The starting design is a nanobody (VHH) that sits against a WGR domain-containing protein from Alphaproteobacteria, holding it mainly through the CDR2 and CDR3 loops. Every structure and binding effect described here is a model's prediction, and none is an experimental finding.

Starting design: EVQLLESGGGEVQPGGSLRLSCAASGFTFSDNAMSWYRQAPGKQREWVSVINVAGSISYAESVKGRFTISRDNAKNTLYLQMSSLRAEDTAVYYCAKPKFLGVGIGNLEDYYWGQGTLVTVKP

Target: MDILISYDIADGNPDAHEPLLTAAEKEGLLYVWKGANYVNRLPNTTLWGIFDSAEAANEAFDRALKKVGRDLGYTVKLEKRATTPMGSSLVTSDTRKKPETR

Structure prediction before any mutation:
Amino acid sequence: MDILISYDIADGNPDAHEPLLTAAEKEGLLYVWKGANYVNRLPNTTLWGIFDSAEAANEAFDRALKKVGRDLGYTVKLEKRATTPMGSSLVTSDTRKKPETR
Amino acid sequence: EVQLLESGGGEVQPGGSLRLSCAASGFTFSDNAMSWYRQAPGKQREWVSVINVAGSISYAESVKGRFTISRDNAKNTLYLQMSSLRAEDTAVYYCAKPKFLGVGIGNLEDYYWGQGTLVTVKP
């Protein structure tokens, strides 16, 4: 099922926010959502993906956090997280692009 | 050109096993999440399983514990090991690659598909 995660992580040096997007993508957690005509950038604190359950999505997120922490040399602190199945979804984004096949 | 070629389907008795393969070409296989879908006669195509780039895996509830997805990045091949097969598993099984980043489970127009391989579980 499609699962949504909203999260906050603590600031750190080096910054962990952007590396988390890359690590999370490899775990199936995505920072963009393909609508009918555009790929839409989600809010900076929002990821989603195809998972068995909210628990499975949280586990994937935790693996991504741990990888970022190893890469950056410090433990990335999770401050807040909310995880839920997605229903019918509407996305509004000021950051959209034409879909590019990959 | 993206190509996905499924094989390994056939007839099997209830409780039996089959292993499906999907040979992929025309894209960097190891950089993409890969999925299995299936379509029973008269039904919509439904998601079965996904394996992500880092190797994490998710299953539809109806197949969890019975099916195992895997990939061999050196051979550009996706697999589905099916066991404890049931009559309701009878379907054409499809290998799937999303066309774009961010494609949802039900956005079927946004996937590349293979030709499918038929699995028949005899009553």

Residues are numbered sequentially along each chain, without an antibody scheme. In CDR2, binder N52, V53, A54 and S56 meet the end of a target helix around K26 and E27, while binder S58 and Y59 lie by target F51 and D52. CDR3 spreads over target D2, K34 and the tail ending in R102. From the framework, W47 rests on target I50 and K64 forms a salt bridge with target D52. Each variant is made from, and compared with, the working design, meaning the best one so far.

What does S56→N + I57→T + I105→P do? Binder S56 hydrogen-bonds to target E27, I57 grazes target D52, and I105 lies against target D2 and I50. Computed binding goes down. N56 bonds to target E27 and R63, but P105 keeps only the I50 contact. Proline lacks the backbone NH to bond with target D2, a plausible cost, though the three effects are mixed here.

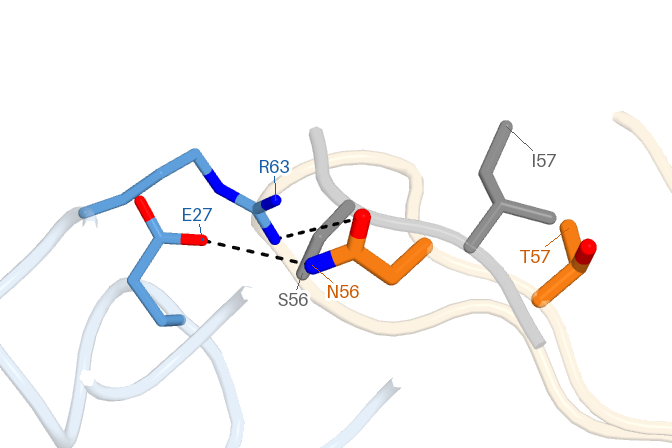
S56→N and I57→T near target E27 and R63, with old side chains gray, new ones orange and target residues blue. Dashes in these pictures mark polar contacts in a single prediction; the description keeps to bonds found in a majority of the models.

What about S56→N alone, replacing a serine that bonds to both the backbone and side chain of target E27? Predicted binding is about the same, and serine stays. Asparagine keeps both bonds and reaches target R63, while binder N52 and V53 lose some packing, perhaps an even trade. This points to I57→T or I105→P as the earlier problem.

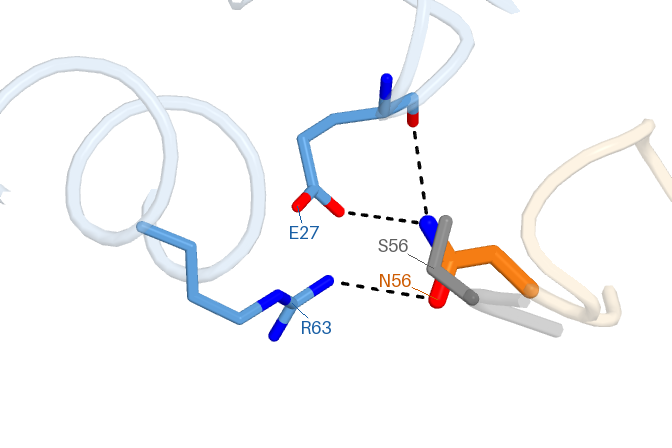
S56→N beside target E27 and R63.

How does A54→Q fare in CDR2, where alanine touches target K26 and shares a backbone hydrogen bond with it? The predicted effect is negative. Glutamine retains these contacts and also leans on target E27, but binder S56 loses its bond to the E27 side chain. The larger residue may be disturbing its neighbor.

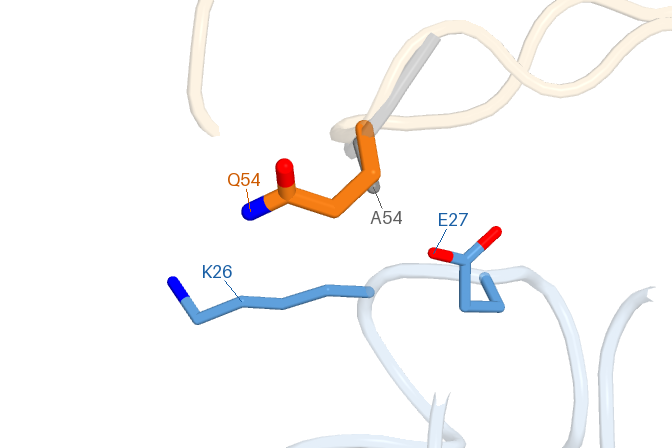
A54→Q with target K26 and E27.

What follows from L101→D, at a CDR3 leucine nestled among target E25, L30, V32 and R102? Predicted binding is far weaker, and the nanobody can no longer be placed reliably. Aspartate probably removes useful nonpolar contact while bringing a negative charge close to target E25.

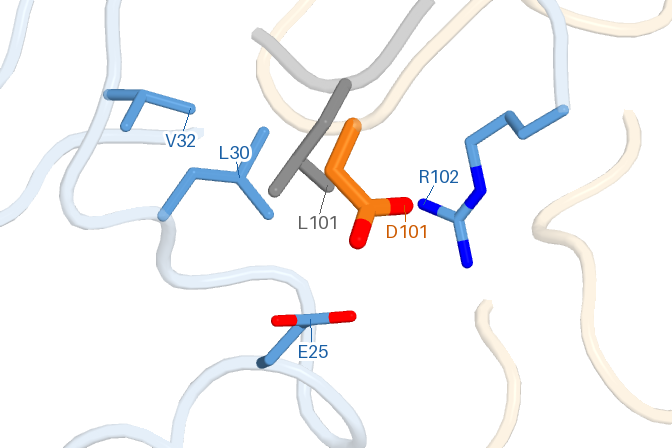
L101→D laid onto the earlier design's pose, among target E25, L30, V32 and R102.

What happens with N52→Y, where asparagine lies on target E27 and G28 and bonds to the E27 backbone? Computed binding goes up, and the mutation enters the working design. Tyrosine still covers both residues, extends to target F51 and hydrogen-bonds to the backbone of target I50. A ring with a polar tip seems suited to spanning the space between helix and strand.

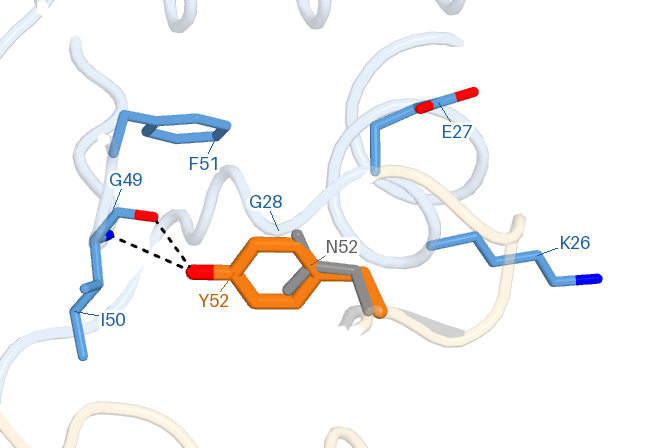
N52→Y with target E27, G28, I50 and F51.

With Y52 in place, how does S56→R affect the position that bonds to target E27? It makes predicted binding weaker. Arginine reaches target F51 and the I50 backbone, and binder Y52 loses those same contacts. Its positive charge also comes close to target R63, so both crowding and repulsion may contribute.

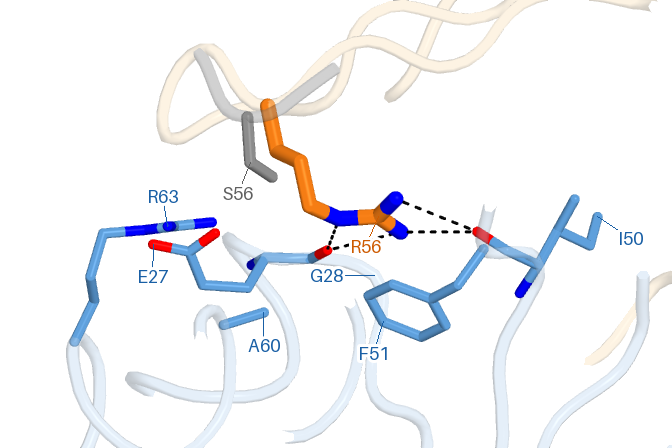
S56→R among target E27, I50, F51 and R63.

And S56→M, which swaps that same partner of target E27 for an uncharged, mostly nonpolar side chain? Computed binding drops sharply, leaving no trustworthy model of the complex. Methionine cannot reproduce serine's hydrogen bonds, which suggests that this position needs a compact polar group and that avoiding charge is not enough.

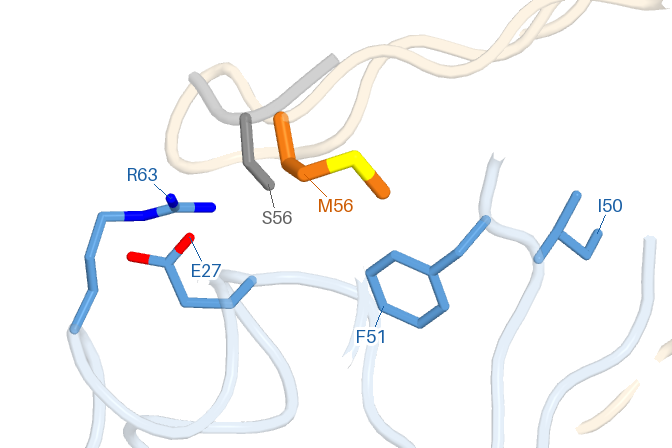
S56→M with target E27, I50, F51 and R63.

What comes of S58→Y + G104→R + I105→M? Binder S58 rests on target F51 and D52, G104 only skims target D2, W48 and I50, and I105 contacts target D2 and I50. The predicted effect is positive, and all three mutations are carried forward. Y58 adds contact with target A56 and a hydrogen bond to target R63. R104 lies along target W33, W48 and M86, forms a salt bridge with target D2 and bonds to the backbone of target G87. M105 touches target M1 and I50 and keeps the backbone bond to D2. Filling sparsely used surface probably helps, though this variant cannot divide the credit.

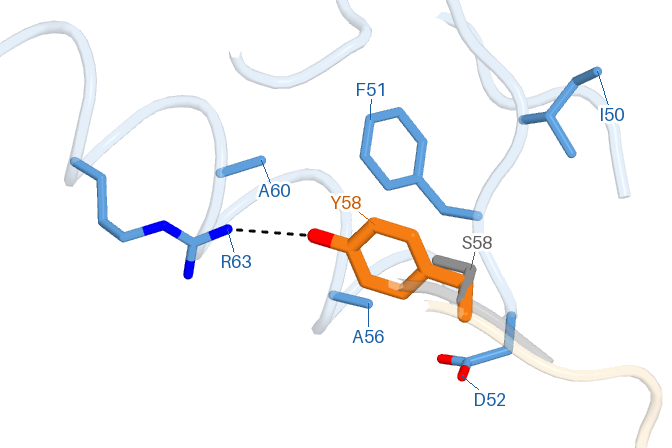
S58→Y with target F51, D52, A56 and R63.

Does V53→Y change anything, given that valine touches only target K26? Computed binding goes down. Tyrosine finds no partner beyond K26, and binder Y59 loses its backbone bond to target D52. The extra bulk may shift CDR2 without offering anything in return.

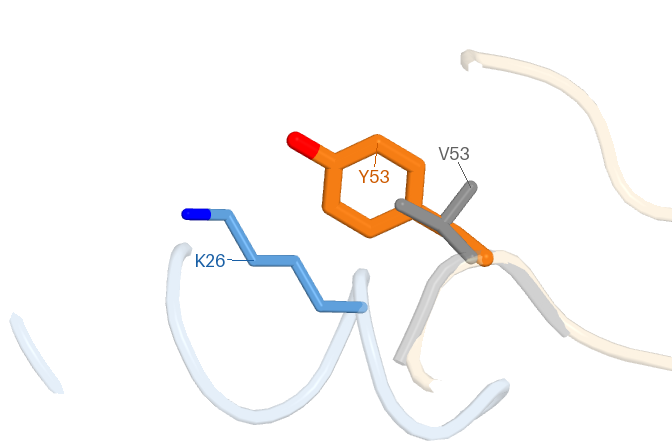
V53→Y next to target K26.

How does A54→E play out, where alanine fits against target K26 and E27 and bonds to the K26 backbone? Predicted binding is weaker. Glutamate touches the lysine but makes no salt bridge, the backbone bond disappears, and binder V53 loses its K26 contact. A close fit seems to matter more here than an opposite charge.

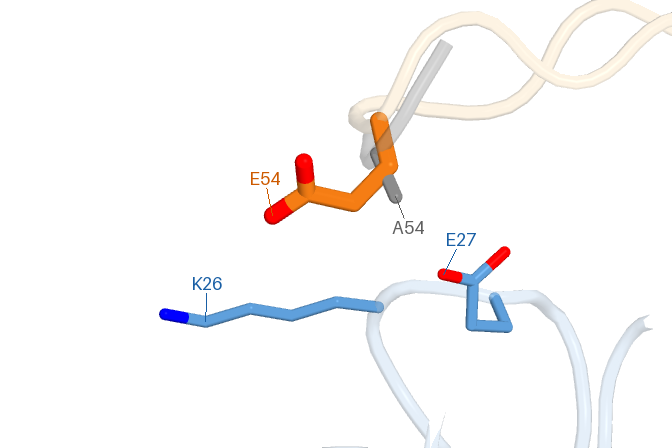
A54→E beside target K26 and E27.

What is the effect of M105→R, at a methionine that touches target M1 and I50 and bonds through its backbone to target D2? Computed binding hardly moves, so methionine stays. Arginine keeps the packing and trades the backbone bond for a salt bridge with D2, while binder R104 loses its own bridge. The two arginines appear to compete for one partner.

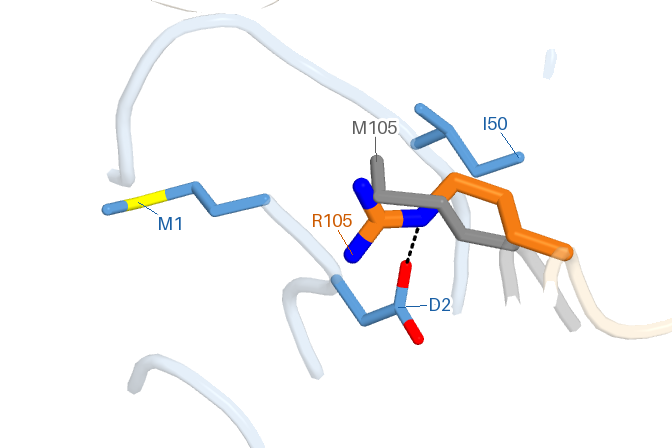
M105→R with target M1, D2 and I50.

Where does S56→K lead, now that serine bonds only to the side chain of target E27? The predicted effect is negative. Lysine gives up that bond and lies against target R63, positive beside positive. As with arginine and methionine, a long side chain seems a poor substitute for a short polar one.

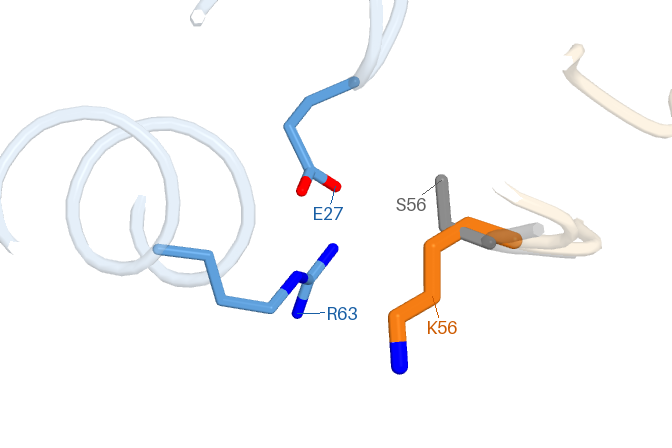
S56→K near target E27 and R63.

What does G102→W do to a CDR3 position whose backbone pairs with that of target K34? Predicted binding becomes much weaker. Tryptophan contacts target L30, V32 and V39, but the backbone hydrogen bond is gone. Glycine likely permits a close approach or loop shape that the added nonpolar contact cannot replace.

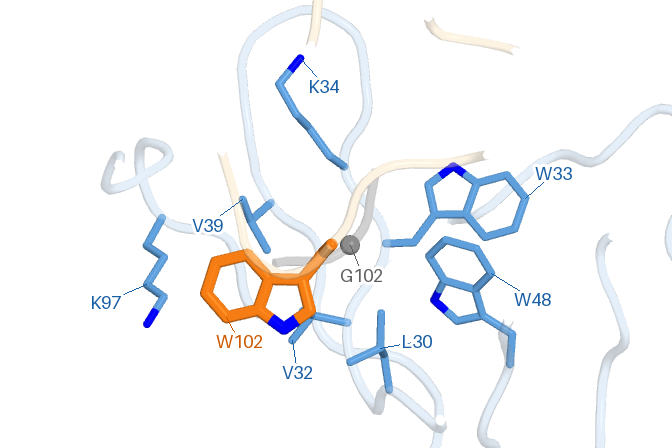
G102→W among target L30, V32, K34 and V39.

How about A54→N, a modest enlargement of the alanine lying against target K26 and E27? Computed binding falls. Asparagine gains a hydrogen bond to E27, but binder S56 loses its own, and the backbone bond to K26 is lost too. Together with glutamine and glutamate, this suggests that the turn works best with a small residue.

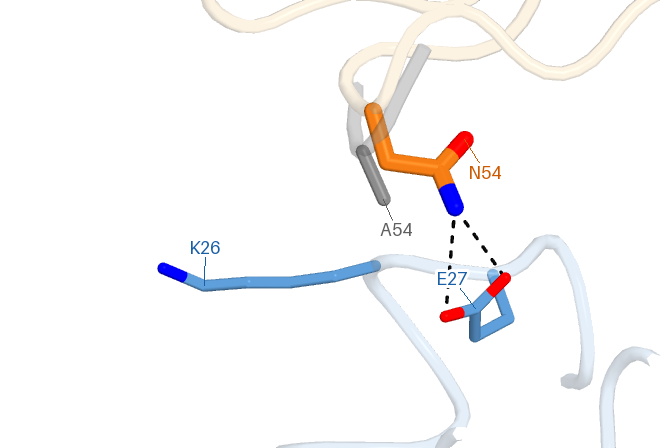
A54→N with target K26 and E27.

What results from V53→L + Y58→K + F100→M? Binder V53 touches target K26, Y58 covers target F51, D52 and A56 and bonds to R63, and F100 rests on target K34 and P99. The predicted effect is strongly negative, and no dependable binding arrangement emerges. Removing two aromatic rings and placing lysine near target R63 could each hurt, but no single mutation can be blamed.

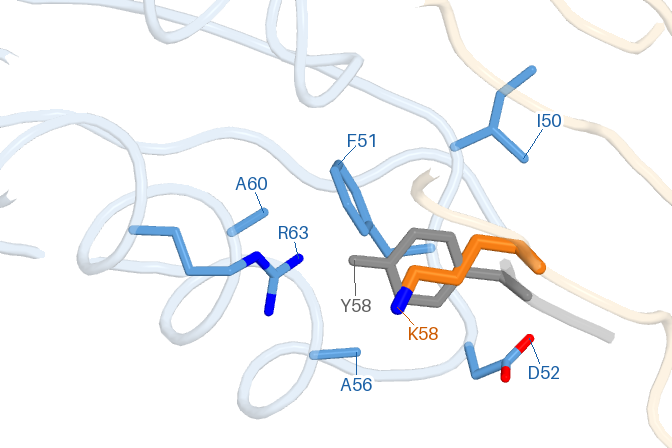
Y58→K with target F51, D52, A56 and R63.

What does S56→N do in the present working design, where serine has just its side-chain bond to target E27? Predicted binding is stronger, and the mutation is kept. Asparagine lies against E27 and bonds to both its side chain and backbone, while binder V53 regains a backbone bond to target K26. The same mutation was neutral at the start, possibly because serine then made both E27 bonds itself.

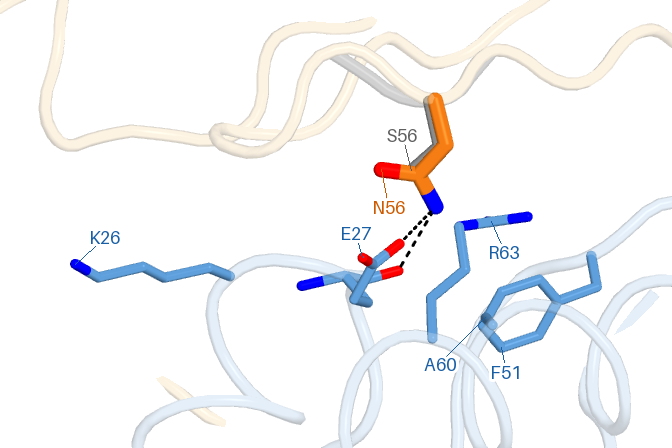
S56→N with target K26, E27 and R63.

How does the design respond to F100→D + L101→H + R104→K? Binder F100 contacts target K34, V39 and P99, L101 contacts target E25 and R102, and R104 engages target D2, W33, W48 and G87. Computed binding goes down steeply, and the nanobody's placement becomes uncertain. Losing two nonpolar CDR3 side chains is a likely cause, in keeping with L101→D, although the lysine's share is unknown.

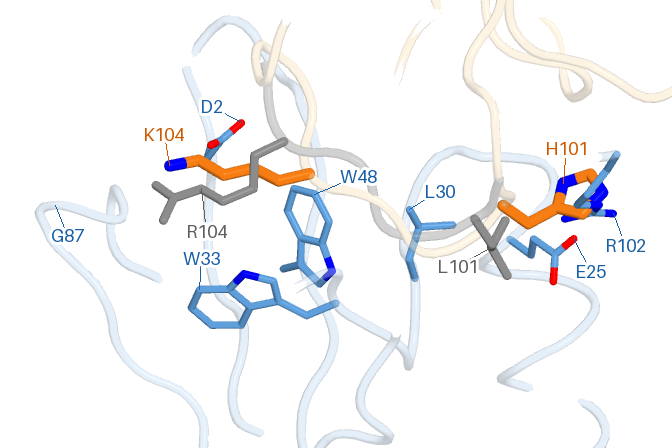
R104→K and L101→H laid onto the earlier design's pose, with target D2, E25, W33, W48 and R102.

What happens when Y58→F removes the hydroxyl from a tyrosine that lies on target F51, D52 and A56 and bonds to target R63? Predicted binding is far weaker. Phenylalanine preserves the packing but cannot make the hydrogen bond. Since only the hydroxyl differs, its link to R63 appears to be an important part of the interface.

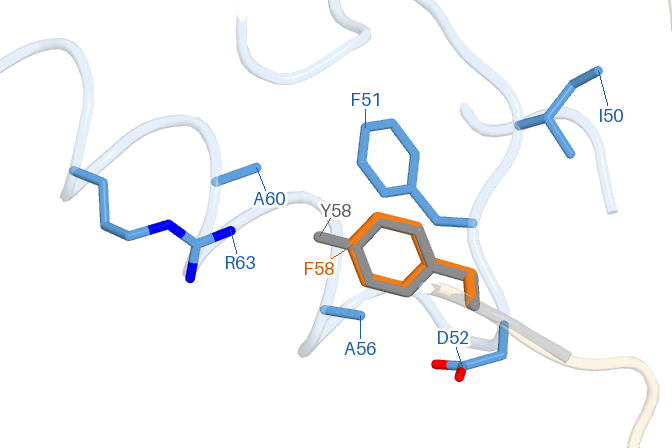
Y58→F beside target F51, D52, A56 and R63.

Does M105→L matter, at the methionine resting on target M1 and I50? Computed binding is essentially unchanged, and the working design keeps methionine. Leucine retains the I50 contact and the backbone bond to target D2 while losing M1, which suggests that touching M1 adds little.

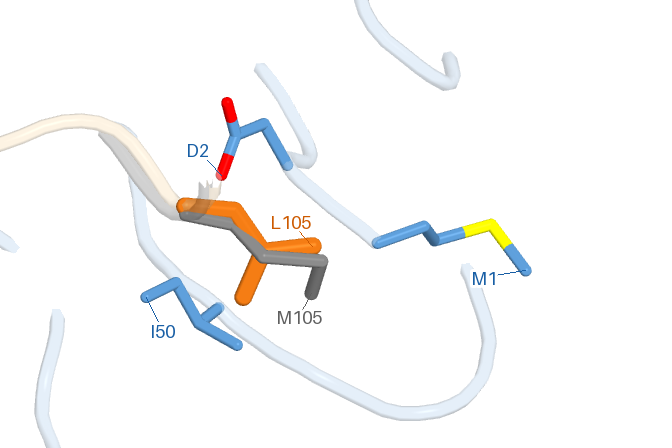
M105→L with target M1, D2 and I50.

The best design overall carries N52→Y + S56→N + S58→Y + G104→R + I105→M. Its predicted binding is far stronger than that of the starting design, and its interface is modelled with confidence.

Final design: EVQLLESGGGEVQPGGSLRLSCAASGFTFSDNAMSWYRQAPGKQREWVSVIYVAGNIYYAESVKGRFTISRDNAKNTLYLQMSSLRAEDTAVYYCAKPKFLGVRMGNLEDYYWGQGTLVTVKP

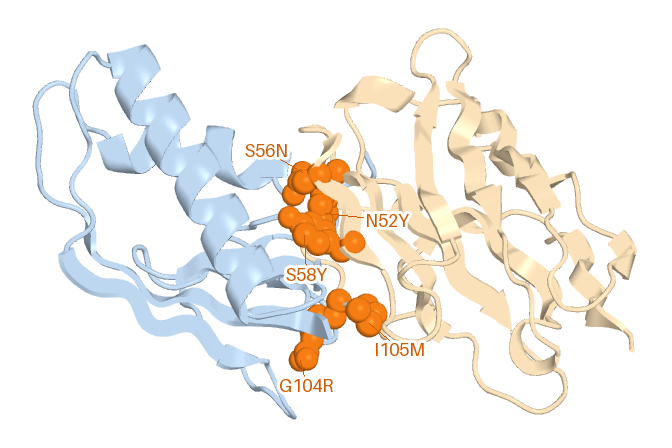
The whole final complex, with the target pale blue, the binder pale orange and side chains that differ from the start as orange spheres.

Against this target, the predictions favor a CDR2 with aromatic rings that also make hydrogen bonds: binder Y52 reaching the backbone of target I50, and binder Y58 reaching target R63. Between them, they favor compact residues at the helix end, with valine at 53, alanine at 54 and a short polar side chain at 56 for target E27. Asparagine serves best there once the other mutations are present.

In CDR3, the predictions favor nonpolar leucine at 101 and glycine at 102, whose backbone pairs with target K34. Binder F100 and R104 also make broad contact, the arginine joining target D2 to the nearby tryptophans, though neither is tested alone. Binder position 105 is more forgiving, with methionine, leucine and arginine all covering target I50 about equally well.

The models disfavor added bulk at binder positions 53, 54 and 102, long or positive side chains at 56, an acid at 101, and loss of the hydroxyl at 58. New contacts seldom raise predicted binding here when they come at the expense of a neighbor's hydrogen bond.